The target is a response regulator from Xanthocytophaga, possibly a single domain of it.

Target sequence: MSINIGKRFLIVDDDSDDRELFKEALTAVEPEVVLYSAANGQTAIEKLASQAIDQPDIIFLDLNMPVMNGWDCLNQLKSLQEYKNIPVIIHTTSSHTQDKKLAKERGAICLFTKPDDFKRLKAILEIVVEKMNKKAVDSICEAVYKYLQLI

Starting minibinder sequence: QVYERVLDKLDELIQARDGSLSPRLEALQAELERLSEEAGDEEPAWRKIARAADALVEAIKSGASDRTIREAYLELKFAVRKLKRKVRRRRR

Predicted structure:
Amino acid sequence: MSINIGKRFLIVDDDSDDRELFKEALTAVEPEVVLYSAANGQTAIEKLASQAIDQPDIIFLDLNMPVMNGWDCLNQLKSLQEYKNIPVIIHTTSSHTQDKKLAKERGAICLFTKPDDFKRLKAILEIVVEKMNKKAVDSICEAVYKYLQLI
Amino acid sequence: QVYERVLDKLDELIQARDGSLSPRLEALQAELERLSEEAGDEEPAWRKIARAADALVEAIKSGASDRTIREAYLELKFAVRKLKRKVRRRRR
């Protein structure tokens, strides 16, 4: 029996369309993955703190959200002992050139823009799941950018 | 809203069986035409929608596998949601 305890995802994104597309792509890659969602950073932190969700193995975090934006959410996650070691990937609709560096400085493992089509989103998530299975989370960012450069 | 109607008709189409596809395809095409009028047909995102819609129609008409049809459906759904997001940002 496959035990899915090492593949829990949390997506934090205020756009229900983006959350649904992420869910469809992730399910296509790994049907047994557990996906949690939150519509903003405050709700994400509340769900973690109340244990309404199990602690995720990785968090996908949008930057442009109401109530608590993604930078504030990232800072809070990294300031709390319980959550600071959870890998965070920033994925967002657009970003300034400096945001990639800033994301790394604030403790995210990667930042990339949301893909242009479903095939690209699926391919990125295939890389993420593969690296998680190999316990090579630190290699995710390099592998994703190599894929993006080829297309 | 027209985006929600397009997404609803798309979901209805993919859930349909062979005997009910033609009316649902016509309903989807009608909503896509309304979307084109609202979004403007010179929009690059609209060209992506048109291409994805053609691919889905071709997959259905050619009797492609369920996997192929579902992938085409997800590409169209993705393109529509991307345009919806882009138009929402312009109105802020």

Every structure described here, and every gain, loss or lack of change in binding, was computed rather than measured.

## Variant 1: L74H

The replacement L74H, on binder helix 4, left predicted affinity about the same. Leu74 had rested against the target's Glu24 and Phe118, and histidine kept only the Phe118 contact. The binder's Arg70 lost its salt bridge to target Glu24, while its Lys77 came to lie against that glutamate, perhaps compensating. The starting design remained the baseline.

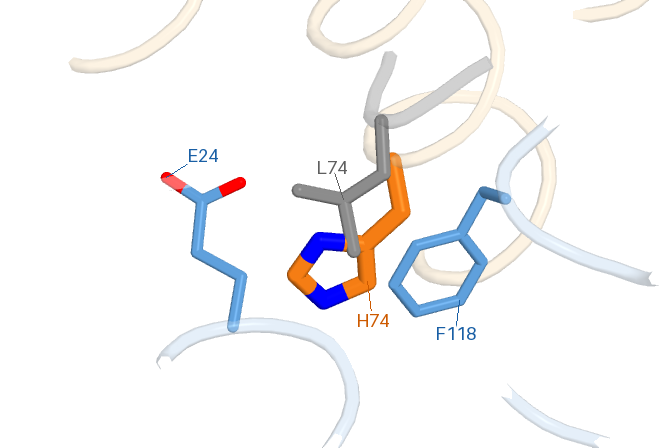
L74H beside target Glu24 and Phe118, with the old side chain in gray, the new one in orange and target residues in blue. Only one of the repeated predictions is pictured each time, with dashes for its possible hydrogen bonds; the discussion ignores those that don't recur across predictions.

## Variant 2: F78L+R89K

With F78L+R89K, both on helix 4, predicted binding was weaker. The binder's Phe78 had nestled among target Leu21, Leu121 and the stretch from Pro115 to Phe118, whereas its Arg89 only grazed target Asn64 and Thr93. The variant could not be placed reliably on the target. Loss of the broad aromatic ring seems the likelier cause, although the replacements were not tested separately.

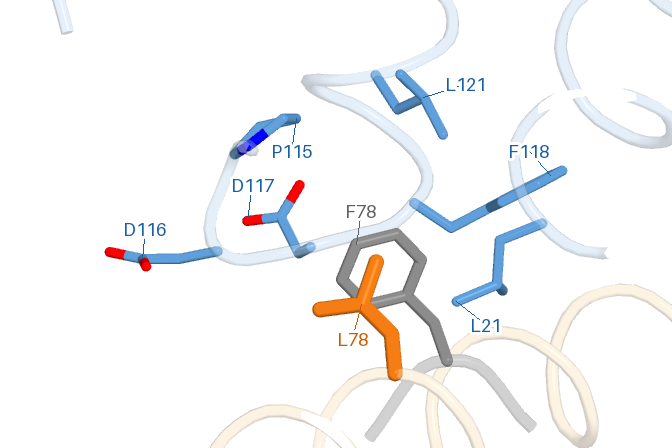
F78L with target Leu21, Pro115 to Phe118, and Leu121.

## Variant 3: F78Y

F78Y made no appreciable difference to predicted binding and was not kept. Tyrosine preserved most of the ring's packing and added a hydrogen bond to the backbone of target Pro115. However, contact with target Leu121 disappeared, and the binder's Lys48 came near the similarly charged target Arg120. These effects may have cancelled out.

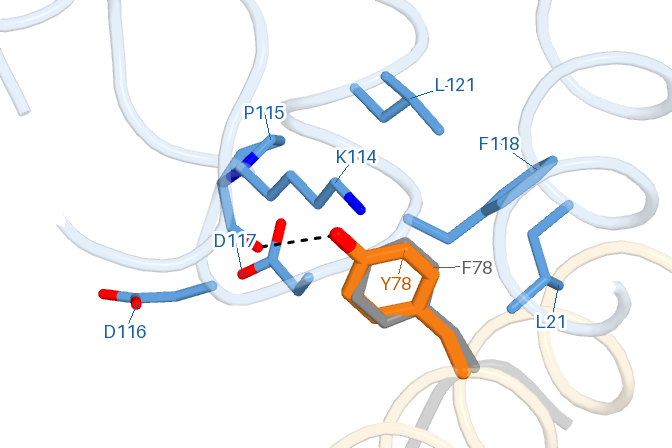
F78Y among target Leu21, Lys114 to Phe118, and Leu121.

## Variant 4: K82Q+R89E

The helix 4 pair K82Q+R89E was predicted to boost binding and became the baseline. Binder Lys82 had formed a salt bridge with target Asp116, but glutamine merely brushed Pro115 and Asp116, and binder Glu89 scarcely reached target Thr93. The binder's Arg81 switched its salt bridge from target Asp17 to Asp18. Like charges also drew together, binder Arg81 with target Lys114 and binder Glu31 with target Asp17. These contacts do not readily explain the gain, and neither replacement can be credited alone.

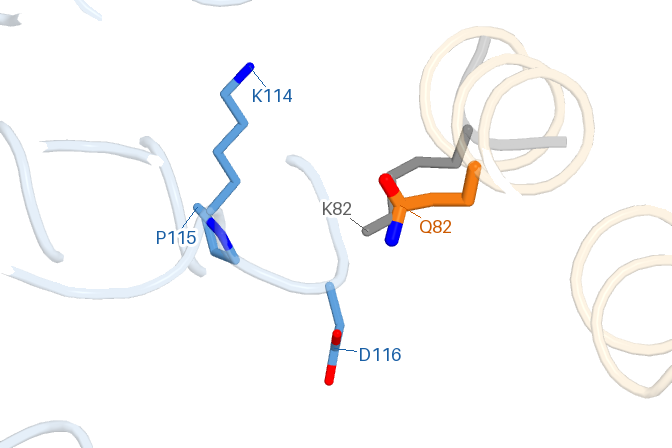
K82Q next to target Lys114, Pro115 and Asp116.

## Variant 5: K84N

Predicted affinity was lower with K84N. Lys84, on binder helix 4, had paired with target Asp17, and the shorter, neutral asparagine found no lasting partner. The binder's Arg81 regained a salt bridge to Asp17, apparently without making up the loss. This suggests that a long, positive side chain at position 84 suits this acidic part of the target.

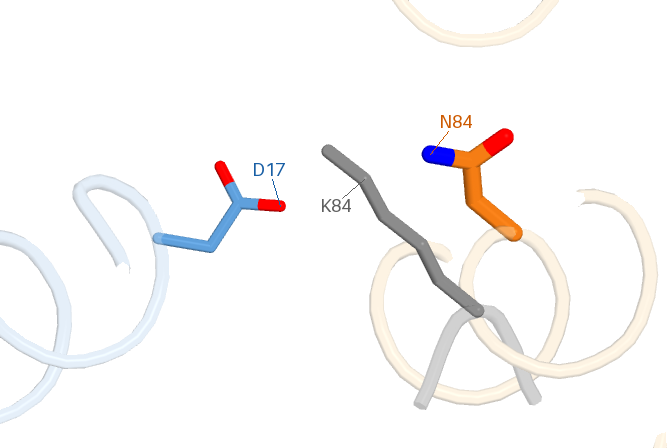
K84N opposite target Asp17.

## Variant 6: L74I+F78I

L74I+F78I made predicted binding far weaker. In the baseline, binder Leu74 and Phe78 both leaned on target Phe118, with Phe78 also covering target Leu21 and Leu121. No dependable model of the new complex emerged. Isoleucine branches close to the backbone and lacks a flat ring, so it may have fitted poorly at either position or both.

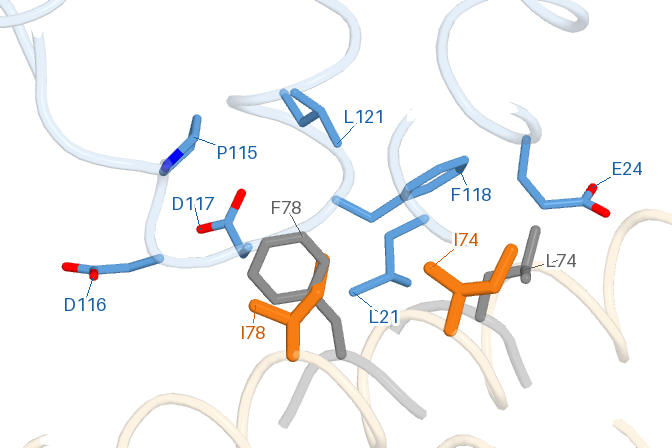
L74I+F78I with target Leu21, Glu24, Pro115 to Phe118, and Leu121.

## Variant 7: R47E+F78L

R47E+F78L was predicted to diminish binding. Binder position 47, on helix 3, had no persistent contact with the target before or after. Leu78 still reached target Leu21, Asp116 and Asp117, but not Pro115, Phe118 or Leu121, while binder Leu74, Glu75 and Gln82 picked up some packing nearby. As in variant 2, the smaller side chain at 78 is the natural suspect, though the charge reversal at 47 could have contributed.

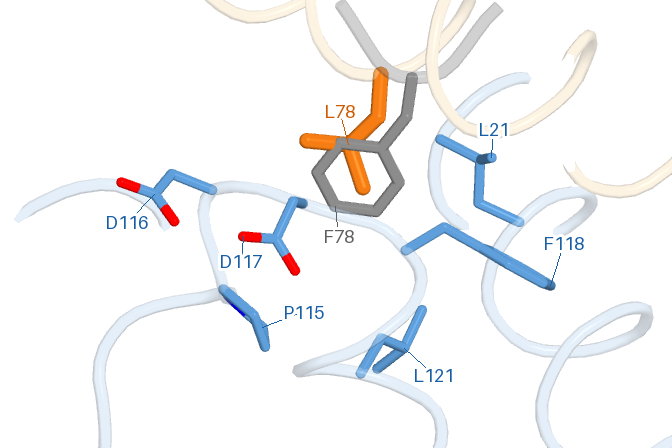
F78L shown against target Leu21, Pro115 to Phe118, and Leu121.

## Variant 8: R70Y+R81Q

For R70Y+R81Q, both on helix 4, predicted affinity was lower. Binder Tyr70 offered target Glu24 a hydrogen bond and packing in place of a salt bridge. Binder Gln81 likewise traded a salt bridge with target Asp18 for hydrogen bonds to Asp15 and Asp18. The link between binder Glu71 and target Lys122 also broke, although binder Lys84 and Arg88 gained acidic partners. Weaker charge pairing around positions 70 and 71 may have been responsible, but the effect of Gln81 cannot be separated out.

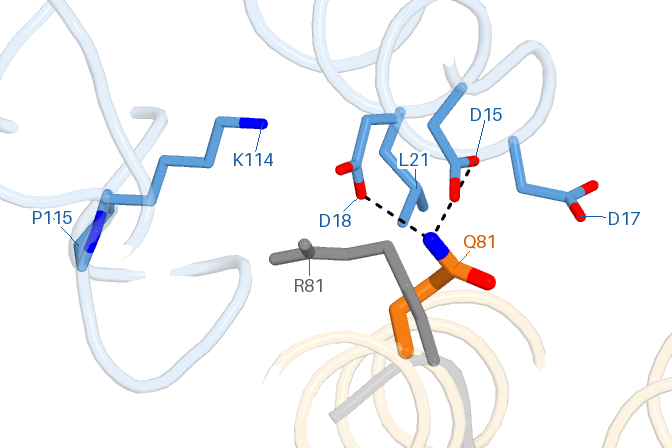
R81Q with target Asp15, Asp17, Asp18, Leu21, Lys114 and Pro115.

## Variant 9: E75M

E75M gave much weaker predicted binding. Glu75, on binder helix 4, had lain against target Phe118 and hydrogen-bonded to the backbone of Phe118 and Lys119, despite the nearby negative charge of target Asp117. The variant's position on the target was uncertain. A carboxylate is well suited to the exposed backbone amides at the start of a helix, and methionine probably could not replace that anchor.

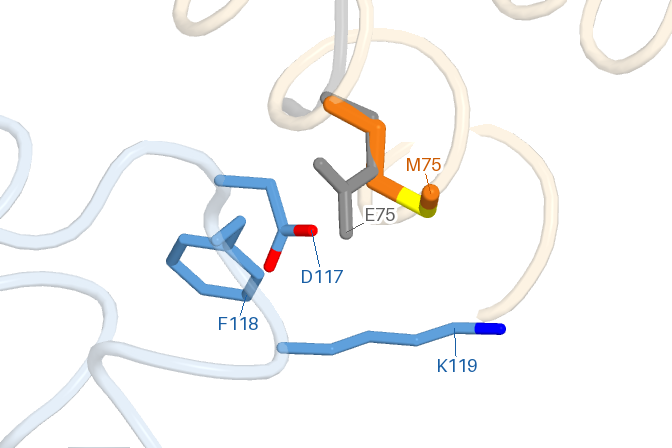
E75M beside target Asp117, Phe118 and Lys119.

## Variant 10: E71L+K77P

Predicted affinity was far lower for E71L+K77P. Binder Glu71 had formed a salt bridge with target Lys122, and binder Lys77 had touched target Leu21. There was no trustworthy new complex to inspect. Leucine cannot make that salt bridge, and proline within helix 4 could distort the helix that carries most of the interface, so either may have done harm.

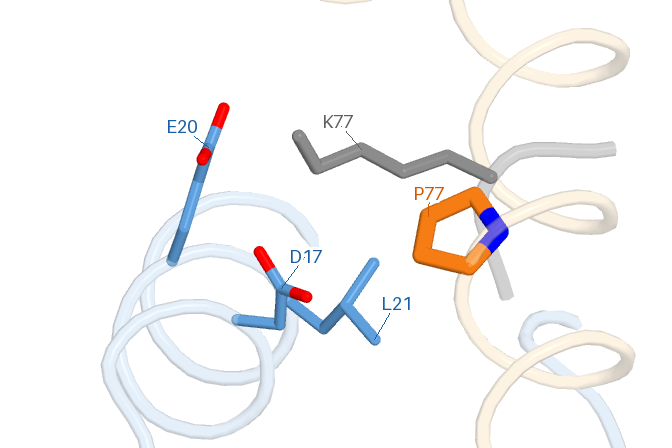
K77P near target Asp17, Glu20 and Leu21.

## Variant 11: F78Y

F78Y, now made in the baseline carrying K82Q+R89E, gave higher predicted affinity and was carried forward. Tyrosine again hydrogen-bonded to the backbone of target Pro115, but this time retained all of phenylalanine's packing partners, including target Leu121. Binder Arg85 also settled against target Lys114, while binder Arg81 no longer sat close to that like charge. The contrast with variant 3 suggests that the hydroxyl pays off when the ring stays fully seated.

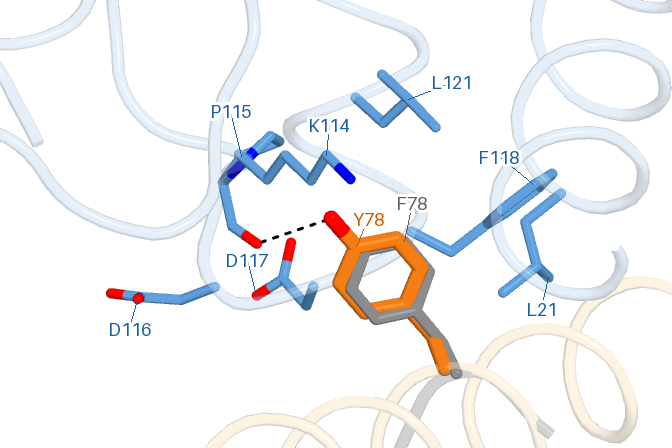
F78Y with target Leu21, Lys114 to Phe118, and Leu121.

## Variant 12: L74H

Repeated on the new baseline, L74H was predicted to diminish binding sharply. Histidine kept leucine's contacts with target Glu24 and Phe118 and added a hydrogen bond to Glu24, while binder Arg70 lost its salt bridge there. That bridge was also lost in variant 1 at no evident cost, so the contacts do not explain the size of the drop. Tolerance of histidine apparently depended on the rest of the binder.

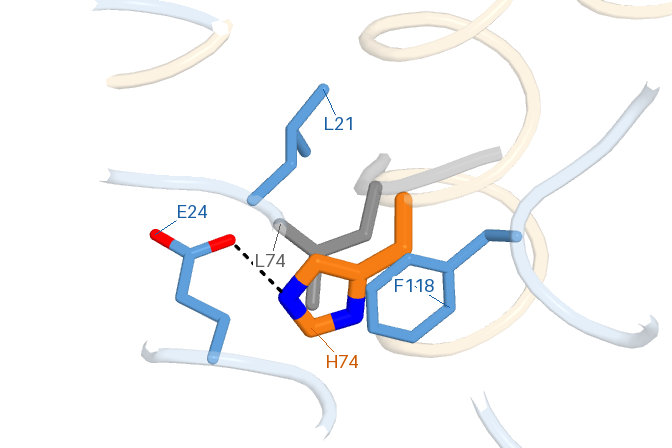
L74H alongside target Leu21, Glu24 and Phe118.

## Variant 13: E75V+R85Y

With E75V+R85Y, predicted binding was far weaker. Binder Val75 still touched target Phe118 but lost glutamate's hydrogen bonds to the target backbone. Farther along helix 4, Tyr85 kept contact with target Thr93, gave up Lys114, and exchanged the salt bridge to target Asp18 for a hydrogen bond and packing. Binder Lys84 gained a salt bridge to target Asp15. Variant 9 suggests that losing Glu75 could account for much of the damage, leaving the share of R85Y unclear.

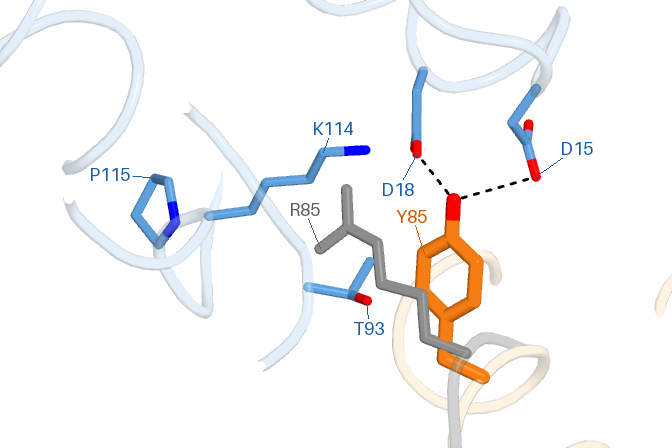
R85Y with target Asp15, Asp18, Thr93, Lys114 and Pro115.

## Variant 14: L74W+Y78W

L74W+Y78W led to much lower predicted affinity. Binder Leu74 and Tyr78, one helical turn apart, had shared target Phe118, and the variant yielded no convincing bound arrangement. Adjacent tryptophans may have overcrowded this patch, besides removing the hydroxyl that had reached the backbone of target Pro115.

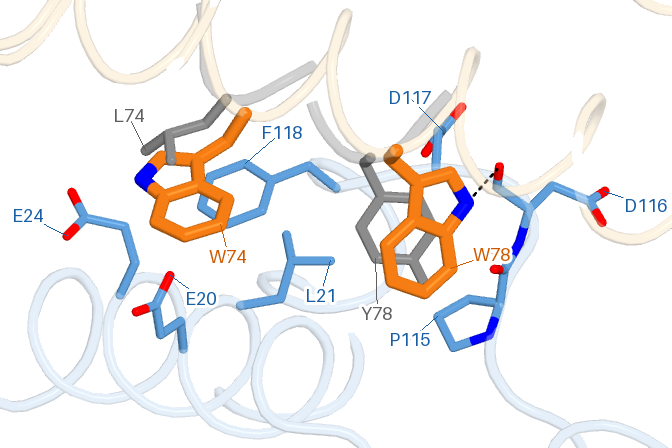
L74W+Y78W with target Glu20, Leu21, Glu24 and Pro115 to Phe118.

## Variant 15: Y78H+Q82Y

Y78H+Q82Y was predicted to diminish binding greatly. Binder Tyr78 had fitted closely against the target loop around Pro115 and Asp116, which binder Gln82 only skimmed. The new contacts could not be modelled with confidence. A smaller, more polar ring at 78 may have covered the hydrophobic surface poorly, or a bulky ring at 82 may have crowded the loop.

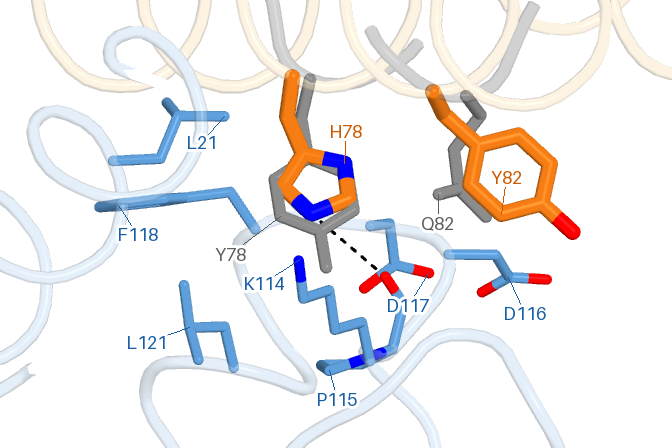
Y78H+Q82Y with target Leu21, Lys114 to Phe118, and Leu121.

## Variant 16: R24E+R81A

Predicted binding was stronger with R24E+R81A, which became the baseline. The binder's own residue 24, on helix 2, made no sustained target contact in either form. Binder Arg81 had touched target Leu21 and formed salt bridges with Asp15 and Asp18, whereas alanine simply rested against target Asp17. Binder Gln82 gained a hydrogen bond to the backbone of target Asp116, and binder Arg85 lost its packing with target Lys114.

Small, helix-favoring alanine may have let helix 4 sit more comfortably, but an indirect effect of R24E is also possible. Either way, the salt bridges of Arg81 were dispensable in this combination.

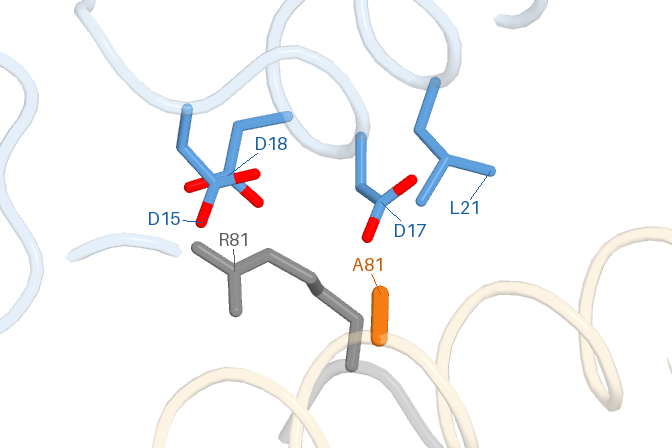
R81A facing target Asp15, Asp17, Asp18 and Leu21.

## Variant 17: K61R

K61R left predicted affinity essentially unchanged and was not kept. Neither lysine nor arginine at this site on binder helix 3 engaged the target consistently, and the charge was conserved, which probably explains the neutral result.

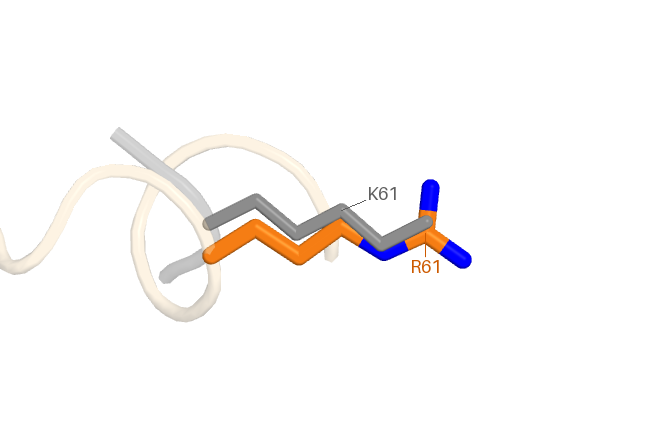
K61R, with no target residue near enough to be drawn.

## The final design

The best design was variant 16, which carried R24E+F78Y+R81A+K82Q+R89E and had far higher predicted affinity than the starting binder.

Final sequence: QVYERVLDKLDELIQARDGSLSPELEALQAELERLSEEAGDEEPAWRKIARAADALVEAIKSGASDRTIREAYLELKYAVAQLKRKVRERRR

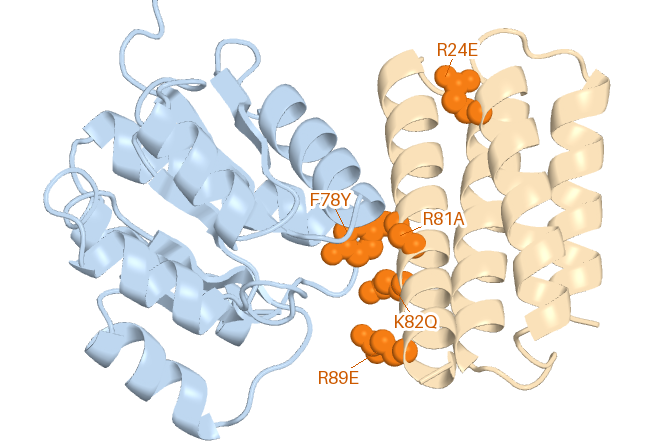
The whole final complex, with the target in pale blue, the binder in pale orange and side chains that differ from the start as orange spheres.

## What this target wants from a binder

The predictions favor a helix that lays a medium-sized aromatic ring between the target's Leu21 and its Pro115 to Phe118 segment. Tyrosine at binder position 78 served best, adding a backbone hydrogen bond, though its advantage appeared only after K82Q+R89E. Variants with leucine, isoleucine, histidine or tryptophan there all fared worse, always alongside another replacement. Leucine was the safest choice at binder position 74, and position 75 favored glutamate, which can bond to the backbone of target Phe118 and Lys119.

Around this core, the predictions favor complementary charges. Binder Lys84 against target Asp17 has the most direct support. The final model also paired binder Arg70, Lys77, Arg85 and Arg88 with target Glu24, Glu20, Asp18 and Asp15, respectively, and binder Glu71 with target Lys122. Not every possible salt bridge was needed, since the best design had alanine at 81 and glutamine at 82, each introduced as part of a pair.

The predictions argue against hydrophobic replacements for Glu75, removing the charge at 84, markedly changing the size or shape of 74 and 78, and probably proline within helix 4. They also favor retesting a neutral replacement once the baseline has changed, because it may then help or harm.